Designing an antibody Fv against ribosomal protein uL29

An arginine with both antibody chains gathered around it is the most distinctive residue of this site on large ribosomal subunit protein uL29. It sits on a helical surface rich in arginine and lysine.

Target: MSKIKAADLKELSVEQLEAKLLEAEEESFRLRFRSATEAIDNPTQFRTLRRNVARIKTVLGQKK

Starting Fv: VH: QVQLVQSGAEVKKPGASVKVSCKASGFTFTDYFMHWVRQAPGQRLEWMGWIDVELDLTIYDAKFQGRVTITRDTSASTAYMELSSLRSEDTAVYYCARSDLPDEGLDVWGQGTLVTVSS VL: DIVMTQSPDSLAVSLGERATINCKSSQSLFDSVFGTNDLAWYQQKPGQPPKLLIYWASTRASGVPDRFSGSGSGTDFTLTISSLQAEDVAVYYCKQDRSGSTFGGGTKVEIK

The two are predicted to dock like this:
């Protein structure tokens, strides 16, 4: 599933935003496990996911 | 050199509004969250809210919801904080500060802007 | 809202001795998705903006001396200055970043 673009977040429904949030959180868990087990560190991808989670949560709060 | 430079001190009457500017230089403005924090004389720091500069998304602390508006002008690399319906208890130094992530520390601060509200 | 409580309100410590500052939050600051405790520490000297010392409970910010360390998790956090220097006289604030941000009441550190 492609990454959500910043400009598109405000157009999504609550249900779509909740699905995107779950997807981002699952990817964050996978990235943490890879960093701990494979000695691979991707700080740019970690930063991107953390920013996107915060953005999705913000838009969700505004719609509810 | 990474820095945030704020507009000068303001003196206001109760009921007025104030708009403080915060000009960024030395970094990519749209990569950051810009926060506003105030400190009344002898009091603790109070976080007011942030803006996601890229997305123009804002969050405000409940204490300031309805009176504060945080905006930005990406072409001028400048953030703004406007506080309306001023009261004497709004007398404080107002700081802007940046963060890379909203749940990370505020690593660069402006010099502060004193706003005095006198009856 | 998350309430942040610092103790003590003020602290006098001899040069070269350890200073310990405590911070409690009314709710856990742990983010289970990212594995961080969203707690920061700041130093503020008179007439200056705050300076970031520690973020995510224990990560030292760039340029901060090794004598500053942060510890704790969940709701209980500590800032330690292992060997107090004259330039460390300041007010110290904790800040939660889990839900918006909230500063503690501050702890004034002085030379005994």
């Amino acid at each position: 599933m492609s990454k959500i673009k910043a400009a598109d977040l405000k157009e999504l429904s609550v249900e779509q935003l909740e699905a995107k949030l779950l997807e981002a959180e699952e990817e964050s868990f996978r990235l943490r496990f890879r960093s701990a087990t494979e000695a691979i560190d991707n700080p740019t991808q970690f930063r991107t996911l953390r920013r996107n989670v915060a953005r999705i949560k913000t838009v969700l709060g505004q719609k509810k | 050199q990474v820095q945030l430079v704020q507009s000068g001190a303001e003196v206001k009457k109760p009921g007025a509004s104030v708009k403080v500017s915060c000009k960024a230089s030395g970094f990519t403005f749209t990569d950051y969250f810009m926060h506003w924090v105030r400190q009344a004389p002898g009091q603790r720091l109070e976080w007011m809210g942030w803006i996601d500069v890229e997305l123009d998304l804002t969050i405000y602390d409940a204490k300031f919801q309805g009176r504060v508006t945080i905006t930005r002008d990406t072409s001028a690399s400048t953030a703004y904080m406007e506080l309306s319906s001023l009261r004497s208890e709004d007398t404080a130094v107002y700081y802007c500060a940046r963060s890379d992530l909203p749940d990370e520390g505020l690593d660069v601060w402006g010099q502060g802007t004193l706003v005095t509200v006198s009856s | 809202d998350i309430v942040m409580t610092q103790s003590p309100d003020s602290l006098a410590v001899s040069l070269g001795e350890r200073a310990t500052i405590n911070c409690k939050s009314s709710q856990s600051l742990f983010d289970s998705v990212f594995g961080t405790n969203d707690l920061a520490w700041y130093q503020q000297k008179p007439g200056q903006p705050p300076k970031l010392l520690i973020y995510w409970a224990s990560t030292r910010a760039s340029g901060v001396p090794d004598r500053f360390s942060g510890s704790g998790s969940g709701t209980d956090f500590t800032l330690t200055i292992s060997s107090l220097q004259a330039e460390d006289v300041a007010v110290y604030y904790c800040k939660q970043d889990r839900s918006g941000s909230t500063f503690g009441g501050g702890t004034k550190v002085e030379i005994k």

All structures and binding outcomes here are computed, not measured. H: and L: mark the heavy and light chains, each numbered sequentially, and unprefixed residues, like that central Arg50, belong to the target. Each trial mutates the parent sequence, meaning the best design so far.

1. H:E54D and H:L55F change CDR-H2, where the glutamate pairs with Arg55 and the leucine touches Ala6 and Arg55. H:L101S replaces a CDR-H3 leucine lying against Arg50 and Arg51. Against the parent sequence, this variant wins on predicted affinity and takes its place. H:Phe55 extends the contact to Ile4, Lys5 and Leu9, while H:Asp54 and H:Ser101 only graze the target. The ring's wider coverage plausibly outweighs the lost salt bridge, though it is not tested alone.

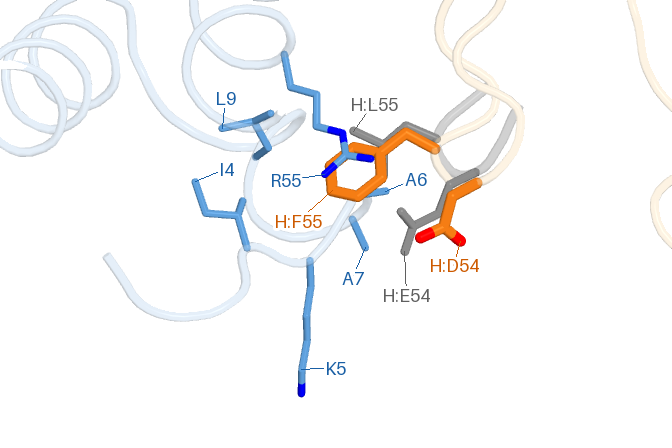
H:L55F and H:E54D near Ile4, Leu9 and Arg55, with old side chains gray, new ones orange and target residues blue. Dashes in these pictures mark polar contacts in a single prediction; the text goes by what most predictions agree on, which may be fewer bonds.

2. H:F55L removes that ring. In CDR-H3, H:S101G, H:D103P and H:G105L replace a lightly touching serine, an aspartate paired with Arg50 and a glycine with no steady contact. The variant is thought to be less able to bind, so the parent stays. Leucine no longer reaches Ile4 or Leu9, and proline touches Arg50 without pairing with its charge. Either loss could matter.

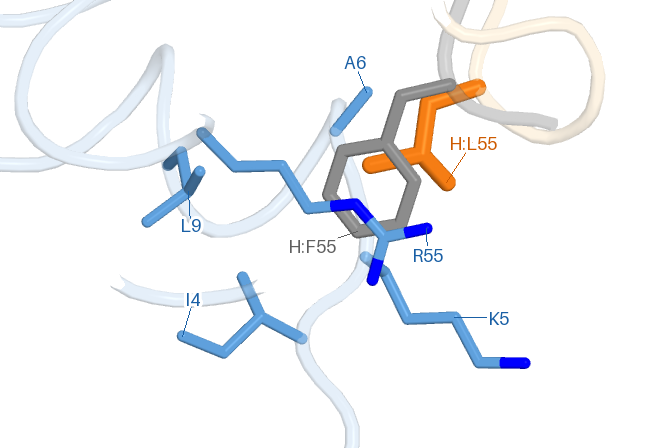
H:F55L beside Ile4, Lys5, Ala6, Leu9 and Arg55.

3. H:Y32Q replaces a CDR-H1 tyrosine that brushes Arg51, while H:E104D and L:D31Y change residues with no steady contact. L:S32P alters a CDR-L1 position whose backbone bonds to Arg32. The binder is now predicted to hold on more tightly, and all four mutations carry forward. L:Tyr31 gains a hydrogen bond to Lys57, and L:Pro32 keeps the Arg32 bond, although L:Val33 loses its own. The tyrosine's reach may help, as may a loop stiffened by proline.

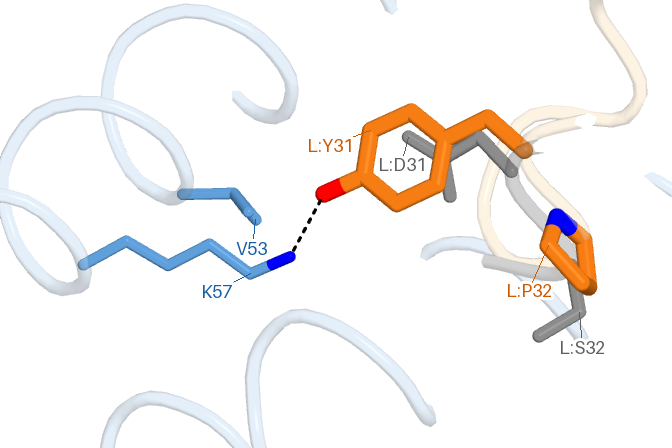
L:S32P and L:D31Y with Val53 and Lys57.

4. H:T30I and H:L106N change residues without steady contacts, and H:D103S replaces an aspartate that by now only skims Arg50. The binder may well bind just as before, and the parent stays. Isoleucine grazes Arg51, serine grazes Arg50 and asparagine makes no steady contact, so these positions seem peripheral.

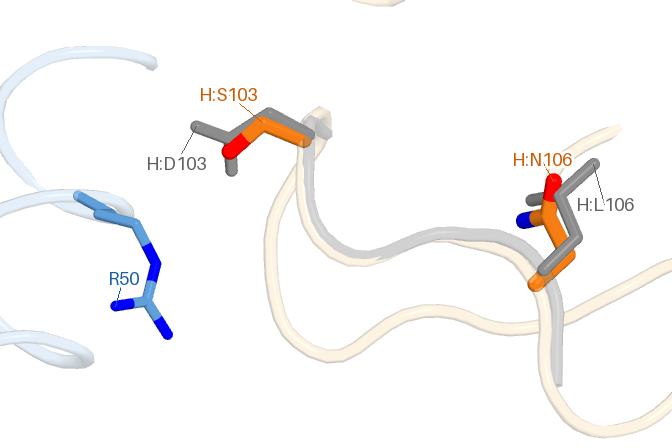
H:D103S and H:L106N with Arg50.

5. H:D56W replaces an aspartate brushing Lys10, and H:T58L a threonine whose backbone bonds to Gln62. L:V33S changes a valine that touches Glu25 and backbone-bonds to Ser28, and L:G35S a glycine near Arg32. The resulting binder is predicted to grip far less firmly and is dropped. The heavy-chain positions keep their contacts, but L:Ser35 presses against Arg32, and the backbone bonds to Ser28 and Arg32 disappear. CDR-L1 may need glycine's small size or flexibility to sit properly.

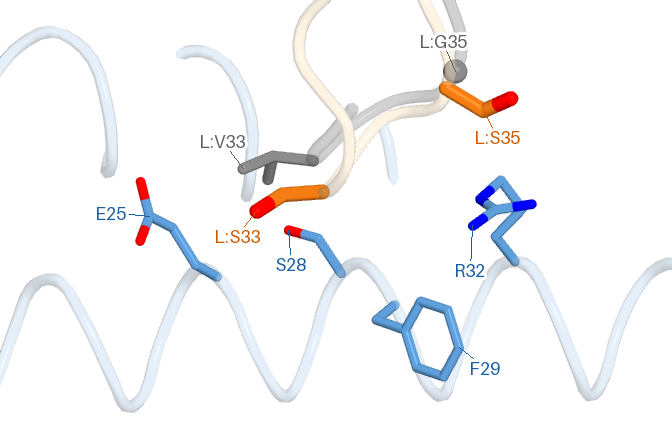
L:V33S and L:G35S near Glu25, Ser28, Phe29 and Arg32.

6. H:F33H changes a ring resting on Arg51, while H:S101T and H:D103Y replace light contacts around Arg50. L:F34W enlarges a ring nestled among Ser28, Leu49, Arg50 and Val53. There is reason to expect much weaker binding, so none is kept. Threonine and tyrosine gain contacts, but histidine hardly reaches Arg51 and tryptophan loses Ser28 and Leu49. The two phenylalanines probably fit their surfaces better.

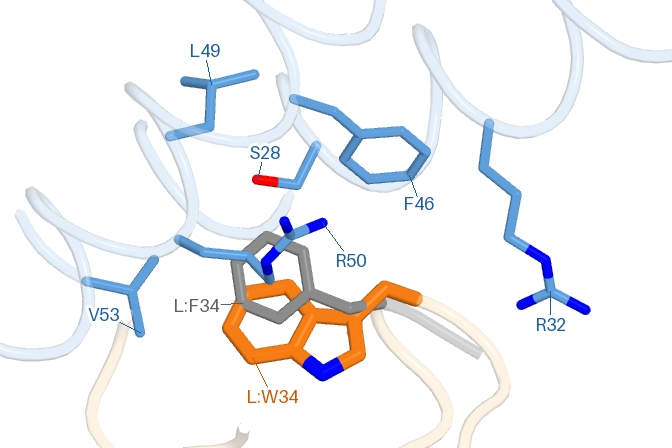
L:F34W among Ser28, Leu49, Arg50 and Val53.

7. H:D31S removes a CDR-H1 aspartate paired with Arg47 and Arg51, H:D52E lengthens the partner of Arg55, and L:F34Y adds a hydroxyl to the ring by Leu49. The variant loses on predicted affinity and is set aside. H:Glu52 pairs with both Arg51 and Arg55, but H:Ser31 retains only a backbone bond to Arg51. L:Tyr34 bonds to the Arg50 backbone while leaving Ser28 and Leu49. The new polar contacts apparently do not repay the losses.

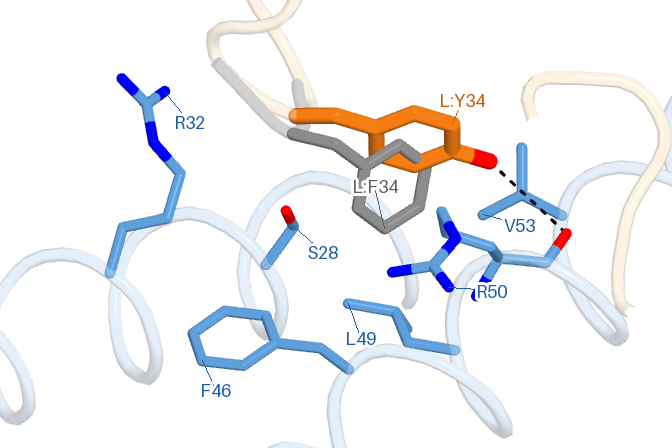
L:F34Y with Ser28, Leu49, Arg50 and Val53.

8. H:D103Y replaces the aspartate skimming Arg50, L:F34R the ring between Ser28 and Val53, and L:G35K the glycine by Arg32. This is thought to leave the binder far less able to bind, and the parent stands. Tyrosine rests against Arg50 and Ala54. L:Arg34 backbone-bonds to Arg32 but keeps only Arg50 of the ring's contacts, and L:Lys35 lies against Arg32. L:Tyr31 and L:Pro32 lose their bonds to Lys57 and Arg32. Positive charges likely suit this arginine-lined patch poorly.

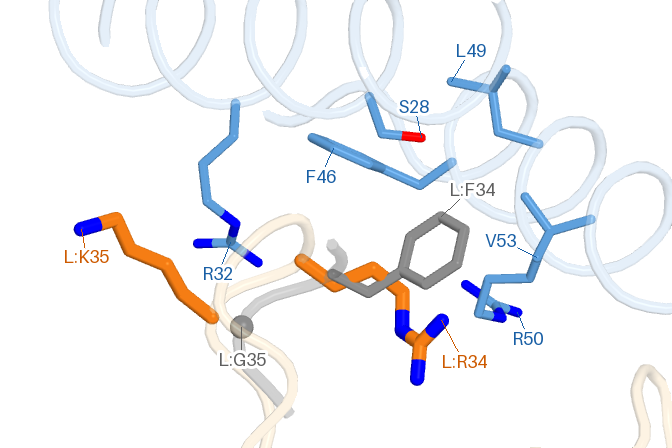
L:F34R and L:G35K near Arg32, Leu49, Arg50 and Val53.

9. H:S101E replaces the serine grazing Arg50 and Arg51, L:Y31F removes the hydroxyl bonded to Lys57, and L:V33I enlarges the valine against Glu25. The modelled binder holds on more loosely and is not kept. Glutamate forms a salt bridge with Arg50, isoleucine preserves valine's contacts, and phenylalanine lies against Val53 and Lys57. The missing hydrogen bond is a reasonable suspect, and the added salt bridge is evidently not enough.

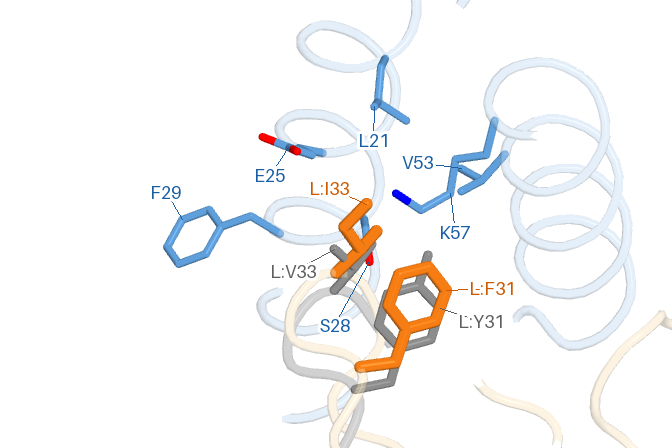
L:V33I and L:Y31F near Glu25, Ser28, Val53 and Lys57.

10. H:L57N replaces a CDR-H2 leucine spanning Arg55, Thr58 and Val59. L:F34W and L:G35R change the ring by Leu49 and the glycine by Arg32. The binder may well bind far less avidly, so the parent stays. Asparagine makes only faint contacts, L:Arg35 meets Arg32, and L:Pro32 loses its backbone bond. Tryptophan keeps the ring's contacts this time, which points toward the other two mutations.

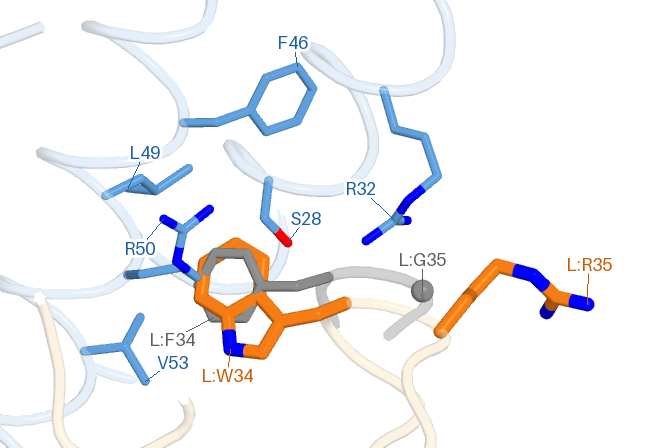
L:F34W and L:G35R with Arg32, Leu49, Arg50 and Val53.

11. H:D54E and H:S101N replace light contacts with Arg55 and Arg50. H:F55P and L:F34L remove the rings covering Ile4 and Leu9, and Ser28 and Leu49, respectively. The predicted grip is much less firm, and the variant is discarded. Glutamate restores no salt bridge, and asparagine leans on Arg50. Proline reaches only Ala6 and Arg55, while leucine loses Ser28 and Leu49. Reduced nonpolar coverage at both ends of the site is a likely cause.

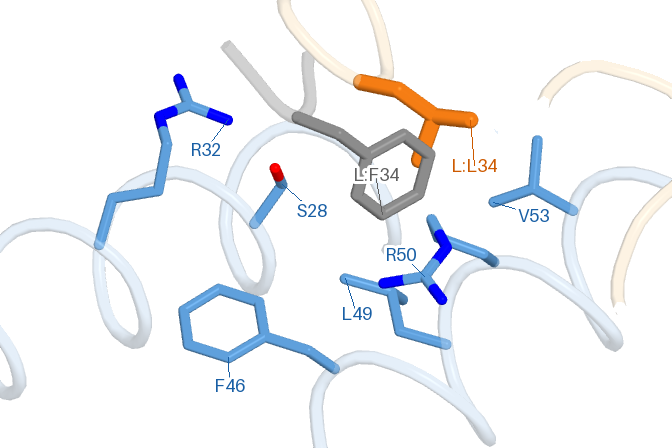
L:F34L with Ser28, Leu49, Arg50 and Val53.

12. H:T58I changes the residue backbone-bonded to Gln62, H:D103S the aspartate skimming Arg50, and L:F30Y a ring with no steady contact. There is reason to expect stronger binding, and this becomes the parent sequence. The Gln62 bond persists, H:Ser103 still grazes Arg50, L:Tyr30 brushes Arg32, and H:Ser101 settles against Arg50. These modest changes do not clearly explain the gain.

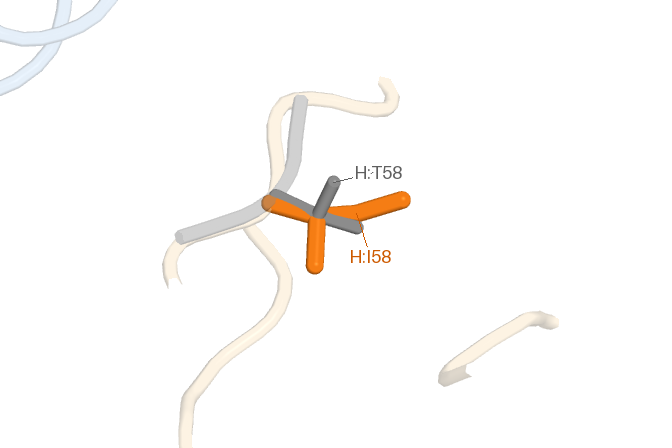
H:T58I, with no target residue close enough to draw.

13. H:Q32Y replaces a glutamine grazing Arg47 and Arg51, and H:F55Y modifies the ring over Ile4 and Leu9. H:L57S shrinks the leucine now against Lys10, Arg55 and Val59, and H:D100R reverses a charge paired with Arg47. The variant loses heavily on predicted affinity and is dropped. H:Tyr32 stays marginal, and H:Tyr55 adds bonds to the target backbone. However, serine largely loses contact and H:Arg100 faces Arg47, so poorer packing and repulsion probably dominate.

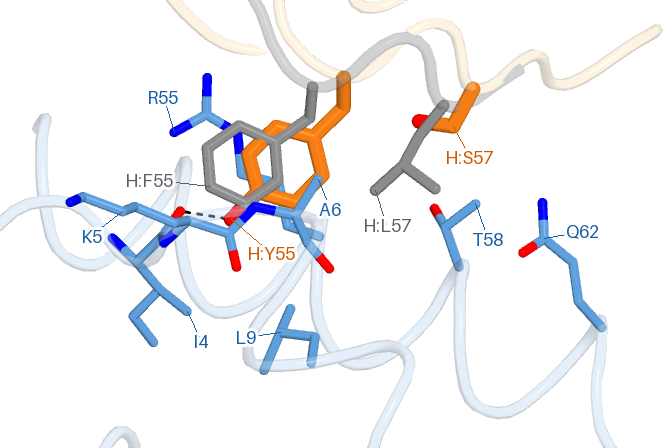
H:F55Y and H:L57S near Ile4, Leu9, Arg55, Thr58 and Gln62.

14. H:F55A removes the ring over Ile4 and Leu9, H:I59L changes an isoleucine touching Thr58, and L:Y31E replaces the tyrosine bonded to Lys57. The variant is thought to be less able to bind, and the parent remains. Alanine only brushes Ala6 and Arg55, and H:Leu59 has no steady contact. L:Glu31 pairs with Lys57, but that seemingly cannot offset the lost packing.

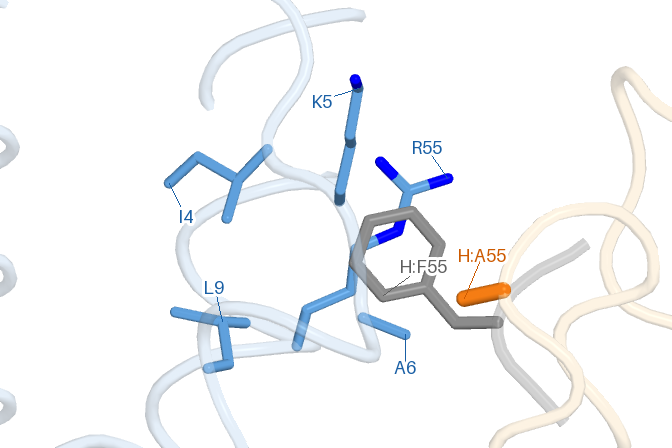
H:F55A beside Ile4, Lys5, Ala6, Leu9 and Arg55.

15. H:F55Y again modifies the ring over Ile4 and Leu9, H:S103K replaces the serine grazing Arg50, and L:P32D changes the proline backbone-bonded to Arg32. The binder is expected to hold on about as tightly, so the parent stays. Tyrosine preserves the ring's contacts, lysine makes no steady contact, and aspartate keeps the Arg32 bond. Either ring appears acceptable at H:55. L:Phe34 slips off Ser28 and Leu49, so losing those contacts is not necessarily costly.

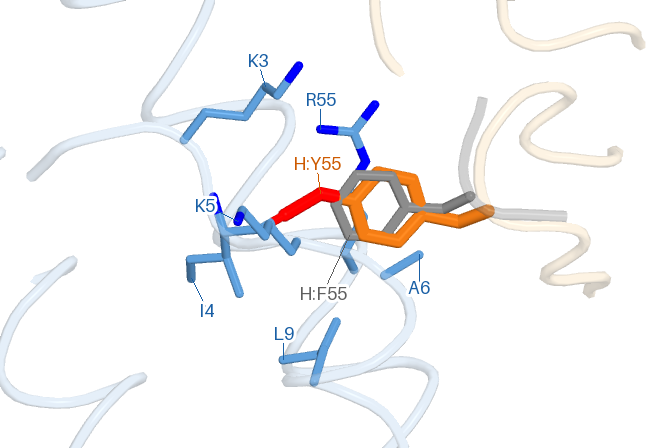
H:F55Y near Lys3, Ile4, Leu9 and Arg55.

16. H:D31W and H:D100W replace the aspartates engaging Arg47 and Arg51. H:L57A trims the leucine against Lys10, Arg55 and Val59, and L:Y31I removes the partner of Lys57. The binder may well bind far less avidly, and none of these is kept. Both tryptophans retain backbone bonds to Arg51 but cannot form salt bridges. Alanine only grazes Thr58, and isoleucine has no steady contact. Bulk seems a poor substitute for charge here, though the losses cannot be separated.

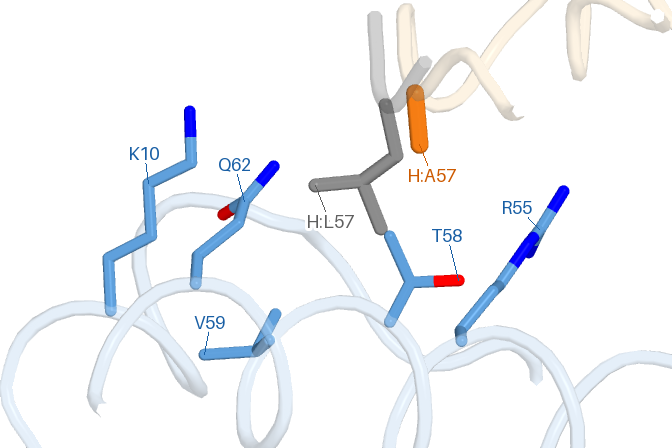
H:L57A with Lys10, Arg55, Thr58 and Val59.

The best design comes from trial 12 and is predicted to bind far better than the start. It carries H:Y32Q, H:E54D, H:L55F, H:T58I, H:L101S, H:D103S, H:E104D, L:F30Y, L:D31Y and L:S32P.

Final Fv: VH: QVQLVQSGAEVKKPGASVKVSCKASGFTFTDQFMHWVRQAPGQRLEWMGWIDVDFDLIIYDAKFQGRVTITRDTSASTAYMELSSLRSEDTAVYYCARSDSPSDGLDVWGQGTLVTVSS VL: DIVMTQSPDSLAVSLGERATINCKSSQSLYYPVFGTNDLAWYQQKPGQPPKLLIYWASTRASGVPDRFSGSGSGTDFTLTISSLQAEDVAVYYCKQDRSGSTFGGGTKVEIK

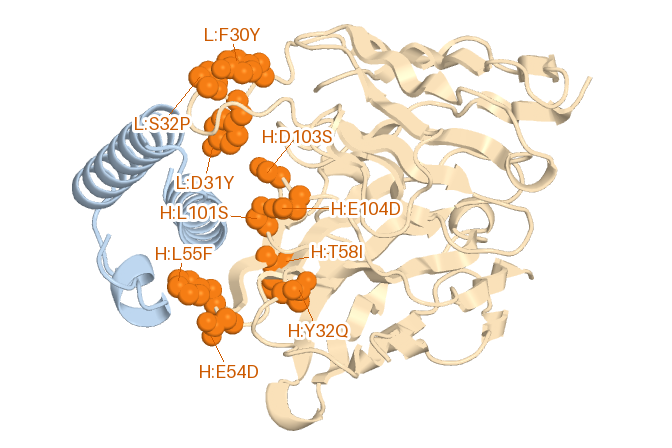
The final complex, with the target pale blue, the binder pale orange and side chains that differ from the start as orange spheres.

Although no mutation is tested alone, the predictions favor well-placed acids facing the target's arginines: H:Asp31 at Arg47 and Arg51, H:Asp100 at Arg47, H:Asp52 at Arg55 and H:Asp104 at Arg50. Around these, they favor phenylalanine or tyrosine at H:55 over Ile4 and Leu9, leucine at H:57 against Val59, and phenylalanine at H:33 on Arg51. In CDR-L1, they favor phenylalanine at L:34 by Arg50 and Val53, tyrosine at L:31 reaching Lys57, and glycine at L:35 beside Arg32.

The modelled results argue against shrinking H:55 or H:57, adding a side chain at L:35, placing positive charges directly against the arginines, and giving up a well-seated ring for an extra salt bridge.